Researcher: The target is G-protein-signaling modulator 2-like from Acropora: MDDQKFISHGRDFYLLDDFKKAIEYQEKQLKTAIEIGDRDGEGKAYGNLGNAYHSLGEYRKATEYFEKALKTAMEIGDRRGEGEAYGNLGNVNDSLGDSQKAIEYHEKHLKIAIEVGNFDGEGKPMETSVMLTNQLVTIGKPMSIMKKR

The starting nanobody is: QVQLVESGGGLVQAGDSLRLSCAASGRTSSLHVDGWFRQALGKEREFVAVISWTGDVTYYTDSVKGRFTISRDNAKNTVYLQMNSLKPEDTAVYYCARALYSSLSVGNVFKYFDYWGQGTQVTVSS

Modelled complex:
């Protein structure tokens, strides 16, 4: 029964249990964040709940949570969180087959990804460049470039 | 799987214009972003321009703003770089590149370009 039940459902059972546990954990984190006024933690919990439901194939539920994550990020000025929410909304609309909405969200994601990339004067992301104007740091170079801005 | 092929490079004089083309084949059904990068002899590859799937979002490195224009024709699966008022410092091998939207991340967008062309040489004499 034990191993046979896992084998007959295989990865689906493991994935279901893992996502259910992730949802329970994130619901606790959400309740705590709301109770103590941690708006950043609230937004992260919404995003994580959206990801869990997306993985379960519950795309409409995932969309609701990603929209809450987006709204929270916008309210607190979390530009990175806003970009992540748009990317997630793009991905879930890809899963729903709504290409029009997926394009709209992905384009907003791209715009924010460029904005927060913190490019130097040569168009390189400042996160990968210390005080240099070169491209993305290669394996043989220090990765401390973006920390000063 | 996608194959990208650049064309339109050559030798020109300072102040001249060139138009680069990037033809894609073997297309994917996934939505994507296209960009141009360049590498001068002895230097690291650097970002030049990027364009979104719709063409509505574009971004340019500072040294080419106002001189270069990126555009796309999705019916031809082709991306263009119009290079005006060329300078000797624009001399480089120019590469087109493609990233899937699903692979992008906030912050370092250029880290996620997975598909690259072979490059086309642009040489601008003084």
């Amino acid at each position: 029964m034990d191993d046979q039940k896992f084998i007959s459902h295989g990865r689906d059972f493991y994935l279901l249990d893992d996502f259910k546990k992730a949802i329970e954990y994130q619901e606790k984190q959400l309740k705590t964040a709301i109770e103590i006024g941690d708006r950043d933690g609230e937004g992260k919990a919404y995003g994580n709940l959206g990801n869990a439901y997306h993985s379960l194939g519950e795309y409409r539920k995932a969309t609701e949570y990603f929209e809450k994550a987006l709204k929270t990020a916008m309210e607190i000025g979390d530009r990175r969180g806003e970009g992540e929410a748009y990317g997630n909304l793009g991905n879930v609309n890809d899963s729903l087959g709504d290409s029009q909405k997926a394009i709209e969200y992905h384009e907003k994601h791209l715009k924010i990804a460029i904005e927060v990339g913190n490019f130097d004067g040569e168009g390189k992301p400042m996160e990968t460049s210390v005080m240099l104007t070169n491209q993305l740091v290669t394996i043989g170079k220090p990765m401390s470039i973006m920390k000063k801005r | 799987q996608v194959q990208l092929v650049e064309s339109g490079g050559g030798l020109v004089q300072a102040g001249d214009s060139l138009r680069l083309s990037c033809a894609a084949s073997g297309r994917t059904s996934s939505l994507h972003v296209d960009g141009w990068f360049r590498q001068a002899l002895g230097k690291e590859r650097e970002f030049v321009a990027v364009i979104s799937w719709t063409g509505d979002v574009t971004y340019y490195t500072d040294s080419v703003k106002g001189r270069f224009t990126i555009s796309r024709d999705n019916a031809k699966n082709t991306v263009y770089l119009q290079m005006n008022s060329l300078k000797p410092e624009d001399t480089a091998v120019y590469y087109c590149a493609r990233a899937l939207y699903s692979s992008l991340s906030v912050g370092n967008v250029f880290k996620y370009f997975d598909y690259w062309g072979q490059g086309t040489q642009v040489t601008v004499s003084s």

Modeller: All structures and binding changes here are computed predictions, not experimental observations.

Researcher: Numbering each chain sequentially, sort the nanobody substitution S52->R into one of three bins: stronger binder, weaker binder, or no change.

Modeller: A much weaker binder, as predicted. S52 in CDR2 hydrogen-bonds to target E107. Arginine could pair with glutamate, but no reliable pose emerges, suggesting it is too long for this spot.

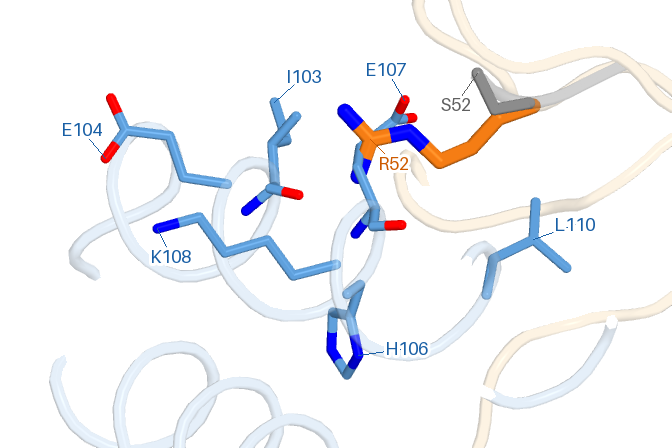
S52->R overlaid on the earlier pose near target E107, with the old side chain gray, the new orange and target residues blue. Only one of the repeated predictions is pictured each time, with dashes for its possible hydrogen bonds; some don't hold up in repeat predictions, and the text doesn't count them.

Researcher: Should I prioritize T54->D when choosing which binders to make?

Modeller: No, deprioritize it; predicted binding falls sharply. T54 in CDR2 rests against target E107, hydrogen-bonding through backbone and side chain. Aspartate leaves the pose uncertain, plausibly because the negative charges repel.

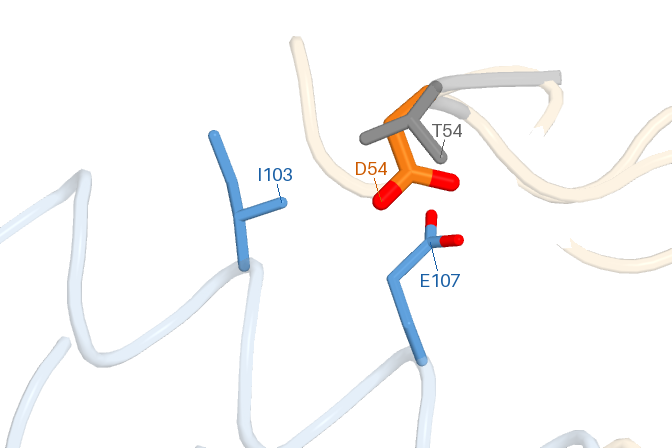
T54->D overlaid on the earlier pose, beside target I103 and E107.

Researcher: Does W53->L with Y112->D bring about stronger binding than the starting template's?

Modeller: Yes, stronger binding is predicted, and this becomes the template. Leucine in CDR2 keeps tryptophan's contact with target I103 and backbone hydrogen bond to E107. Neither residue at CDR3 position 112 makes lasting contact. The binder shifts: S52 settles against target E107 and V106 gains a backbone hydrogen bond to target R80, although D56 nears the like-charged E107 and F110 leaves target F119. Neither substitution can be credited alone.

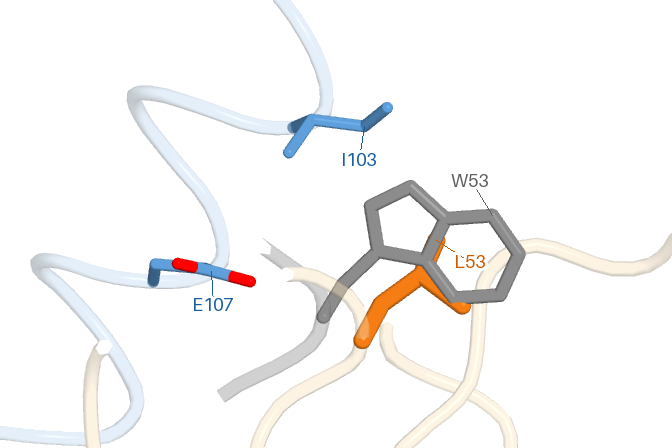
W53->L beside target I103 and E107.

Researcher: Is this binder improved by L104->E?

Modeller: It appears not; modelled binding worsens greatly. L104 in CDR3 grazes target H109 and L110, whereas glutamate meets target H9 in a shifted pose. Binder Y101 loses its hydrogen bond to target E107, and V106 leaves target R80. A charge probably suits this partly nonpolar patch poorly.

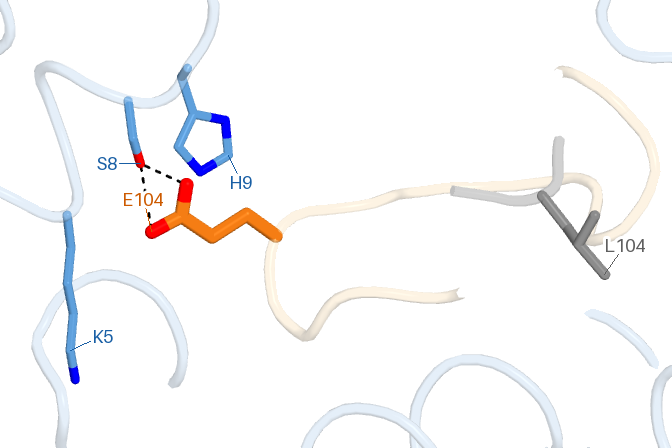
L104->E near target K5, S8 and H9, with the old binder overlaid on the new pose.

Researcher: Does A99->I make this a better binder?

Modeller: Yes, in the prediction, so the template takes I99. Neither side chain at this CDR3 position steadily touches the target. Isoleucine may brace the loop: L104 now lies against target L110, and V106 and V109 against target A113, although V106 gives up target G83, E84 and its hydrogen bond to R80.

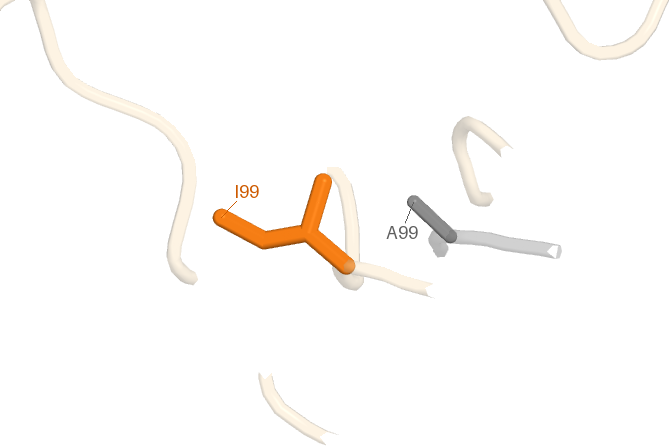
A99->I, with no target residue close enough to draw.

Researcher: Which bin does I99->G belong in: stronger, weaker or unchanged?

Modeller: Much weaker, by prediction. Glycine also makes no lasting contact, but the pose moves, taking L104 off target H109 and L110, and V106 off target A113. Isoleucine beats both alanine and glycine, consistent with bulk here supporting CDR3.

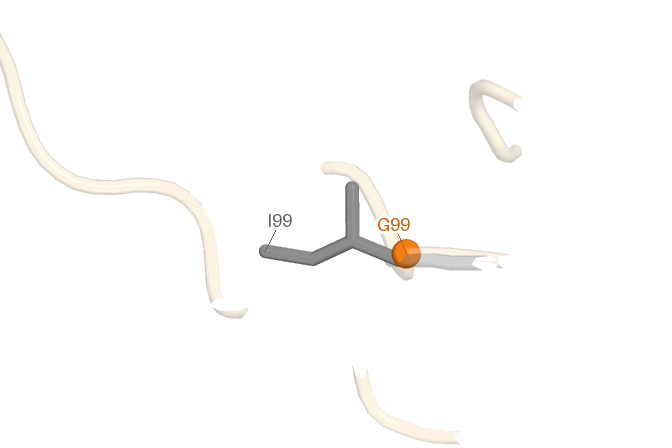
I99->G, with the old binder overlaid on the new pose and no target residue nearby.

Researcher: Should I prioritize V33->Y together with L53->G?

Modeller: No; expected binding drops steeply. V33 in CDR1 touches target L110, and L53 touches target I103; the variant has no dependable pose. Tyrosine may crowd the interface, or glycine may sacrifice nonpolar contact, but this step cannot separate them.

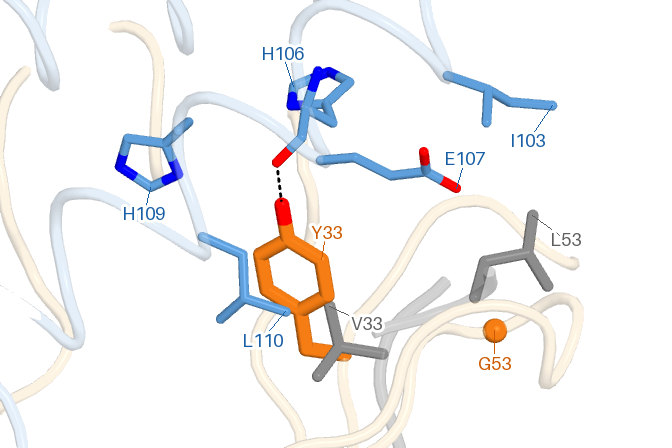
V33->Y and L53->G near target I103, H106, E107 and L110.

Researcher: Does S102->L bring stronger binding than the template's?

Modeller: No; computed binding roughly matches it. Despite a pose shift, either residue at this CDR3 position only brushes target N91, so leucine apparently finds little to bury itself against.

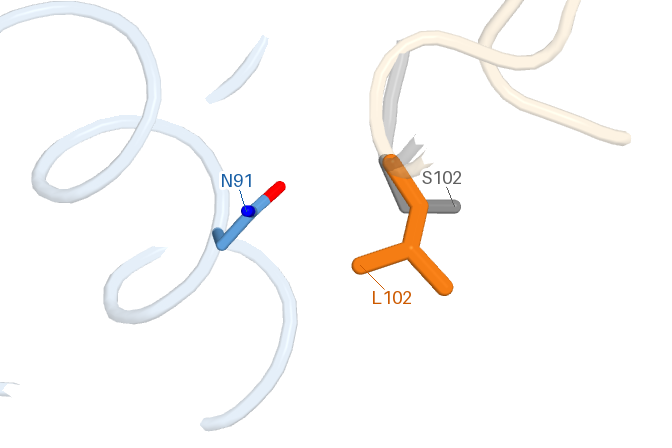
S102->L beside target N91, with the old binder overlaid on the new pose.

Researcher: Is the binder improved by V33->M?

Modeller: It appears not; predicted binding hardly changes. Methionine meets target L110 as valine does. The shifted pose brings binder Y59 against target N118 and Y101 against target E107, without evident benefit.

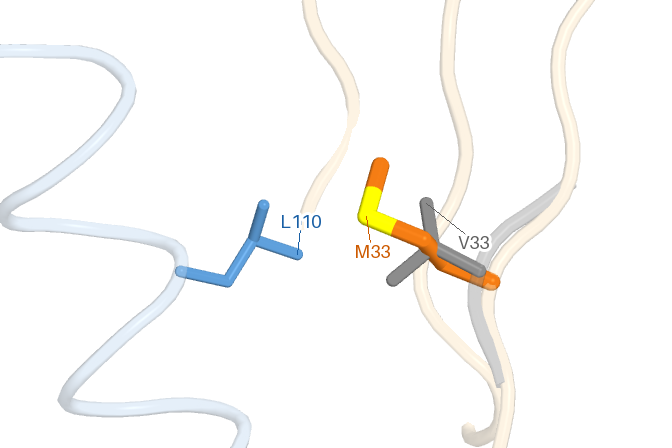
V33->M beside target L110, with the old binder overlaid on the new pose.

Researcher: Does V33->A make it a better binder?

Modeller: Yes, it is predicted to, and A33 joins the template. Alanine only skims target L110, while binder Y101 gains contact with target E107. The smaller side chain may let its neighbours settle, but methionine yields that Y101 contact too, so contacts alone don't explain the gain.

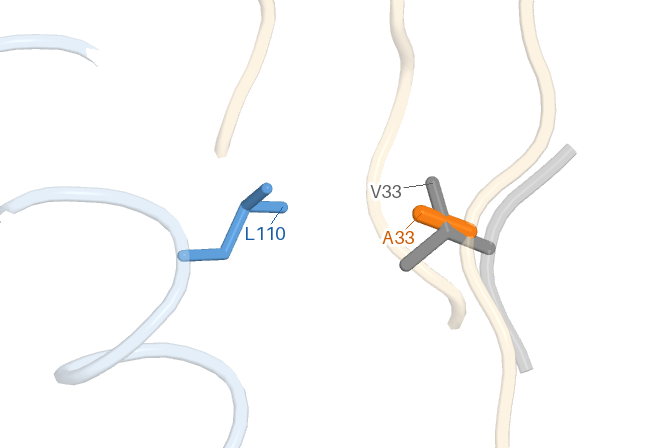
V33->A beside target L110.

Researcher: Sort S105->P: stronger, weaker or no change?

Modeller: Weaker, as modelled. S105 in CDR3 lightly touches target H109 and A113. With proline, a backbone hydrogen bond to H109 forms, but neighbouring V106 trades target A113 and V116 for E84. The rigid ring may pull the loop away from its nonpolar contacts.

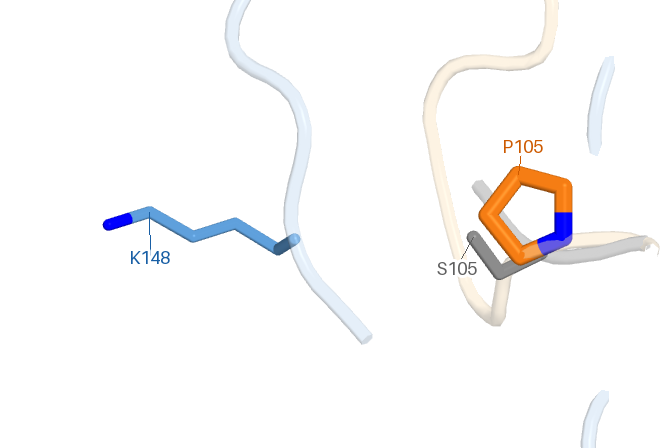
S105->P near target K148, with the old binder overlaid on the new pose.

Researcher: Should I prioritize T54->S?

Modeller: No particular reason; predicted binding is about the same. Serine loses threonine's packing against target E107 but keeps the backbone and side-chain hydrogen bonds. Alongside the aspartate result, this suggests the hydroxyl matters more than the methyl.

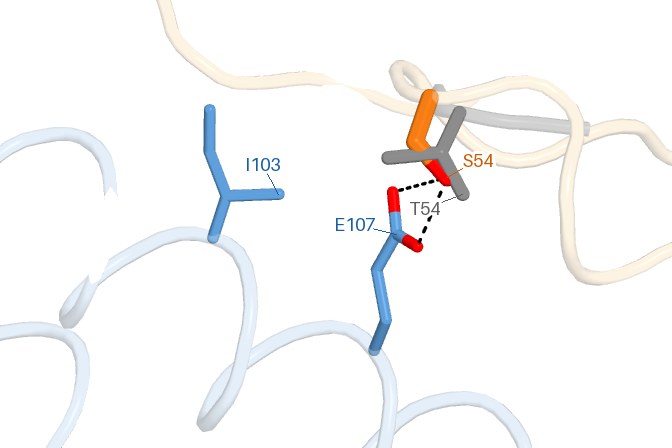
T54->S beside target I103 and E107.

Researcher: Does Y59->F with S102->L bring stronger binding than the template's?

Modeller: No; modelled binding stays about level. Y59 in CDR2 leans on target I114 and hydrogen-bonds to N118. Phenylalanine lacks the hydroxyl but contacts both, and binder V57 reaches target K111, perhaps compensating. L102 again only grazes target N91.

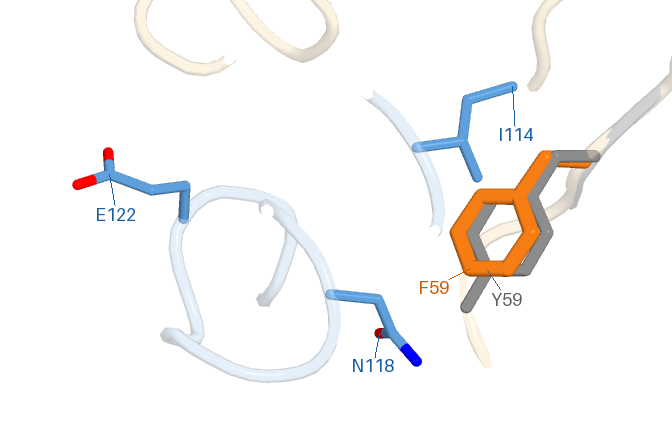
Y59->F near target I114, N118 and E122.

Researcher: Is the current template improved by S52->R?

Modeller: It appears not; predicted binding is far worse. Serine here both nestles against target E107 and hydrogen-bonds to it, while arginine again gives no trustworthy pose. The intervening substitutions apparently make no room for it.

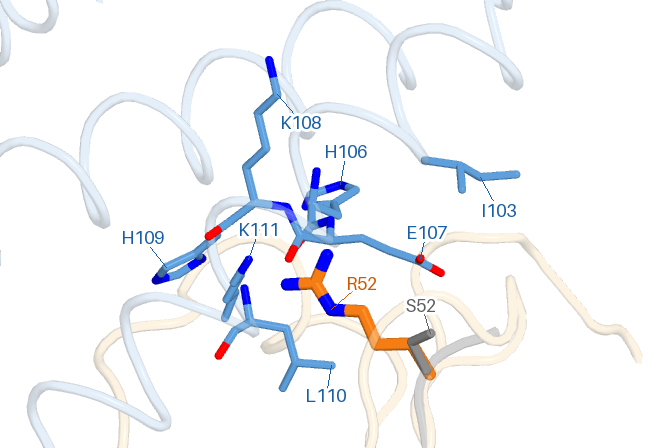
S52->R overlaid on the earlier pose, near target E107, L110 and K111.

Researcher: Does V106->I make this a better binder?

Modeller: No, it's essentially no different in the prediction. Both residues at this CDR3 position sit against target R80, A113 and V116, so the extra carbon seems tolerated but unhelpful.

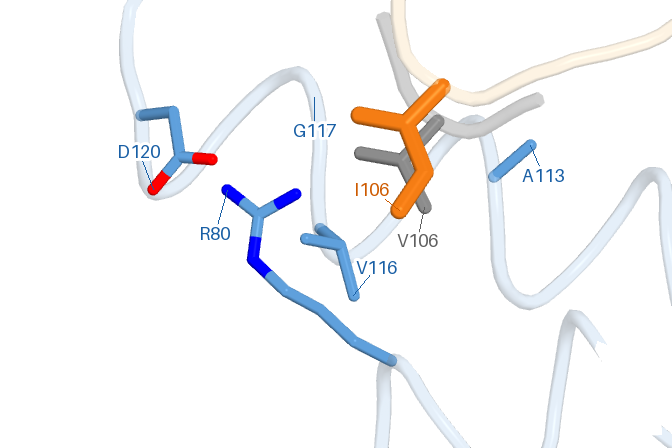
V106->I near target R80, A113 and V116.

Researcher: Which design is best overall?

Modeller: The one carrying V33->A, W53->L, A99->I and Y112->D, predicted to bind far better than the start: QVQLVESGGGLVQAGDSLRLSCAASGRTSSLHADGWFRQALGKEREFVAVISLTGDVTYYTDSVKGRFTISRDNAKNTVYLQMNSLKPEDTAVYYCARILYSSLSVGNVFKDFDYWGQGTQVTVSS

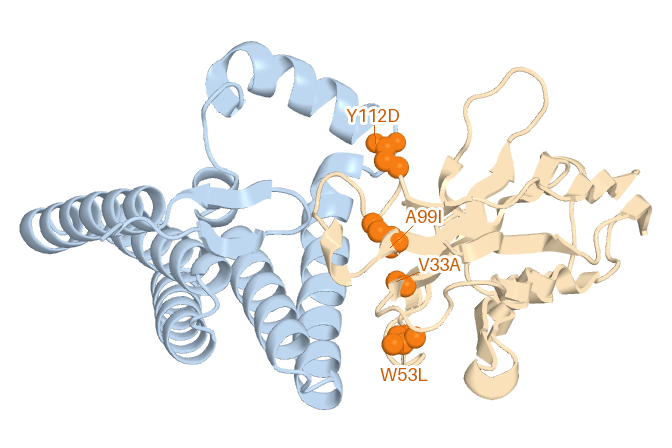
The final complex, with the target pale blue, the binder pale orange and changed side chains as orange spheres.

Researcher: What does this target want from a binder?

Modeller: The predictions favor neutral hydrogen-bond donors around target E107: serine at binder position 52, threonine or serine at 54, and tyrosine at 101.

Along the target's helical surface, they favor nonpolar side chains. Binder L31 and L53 cover target I103, V57 and L104 cover target L110, and an aromatic at 59 joins V109 and F110 on target I114. Valine or isoleucine at 106 meets target A113 and V116. Behind these contacts, alanine is preferred at 33 and isoleucine at 99, while D112 is supported only together with L53.

They disfavor arginine at 52, acidic residues at 54 or 104, glycine at 99, proline at 105, and Y33 combined with G53.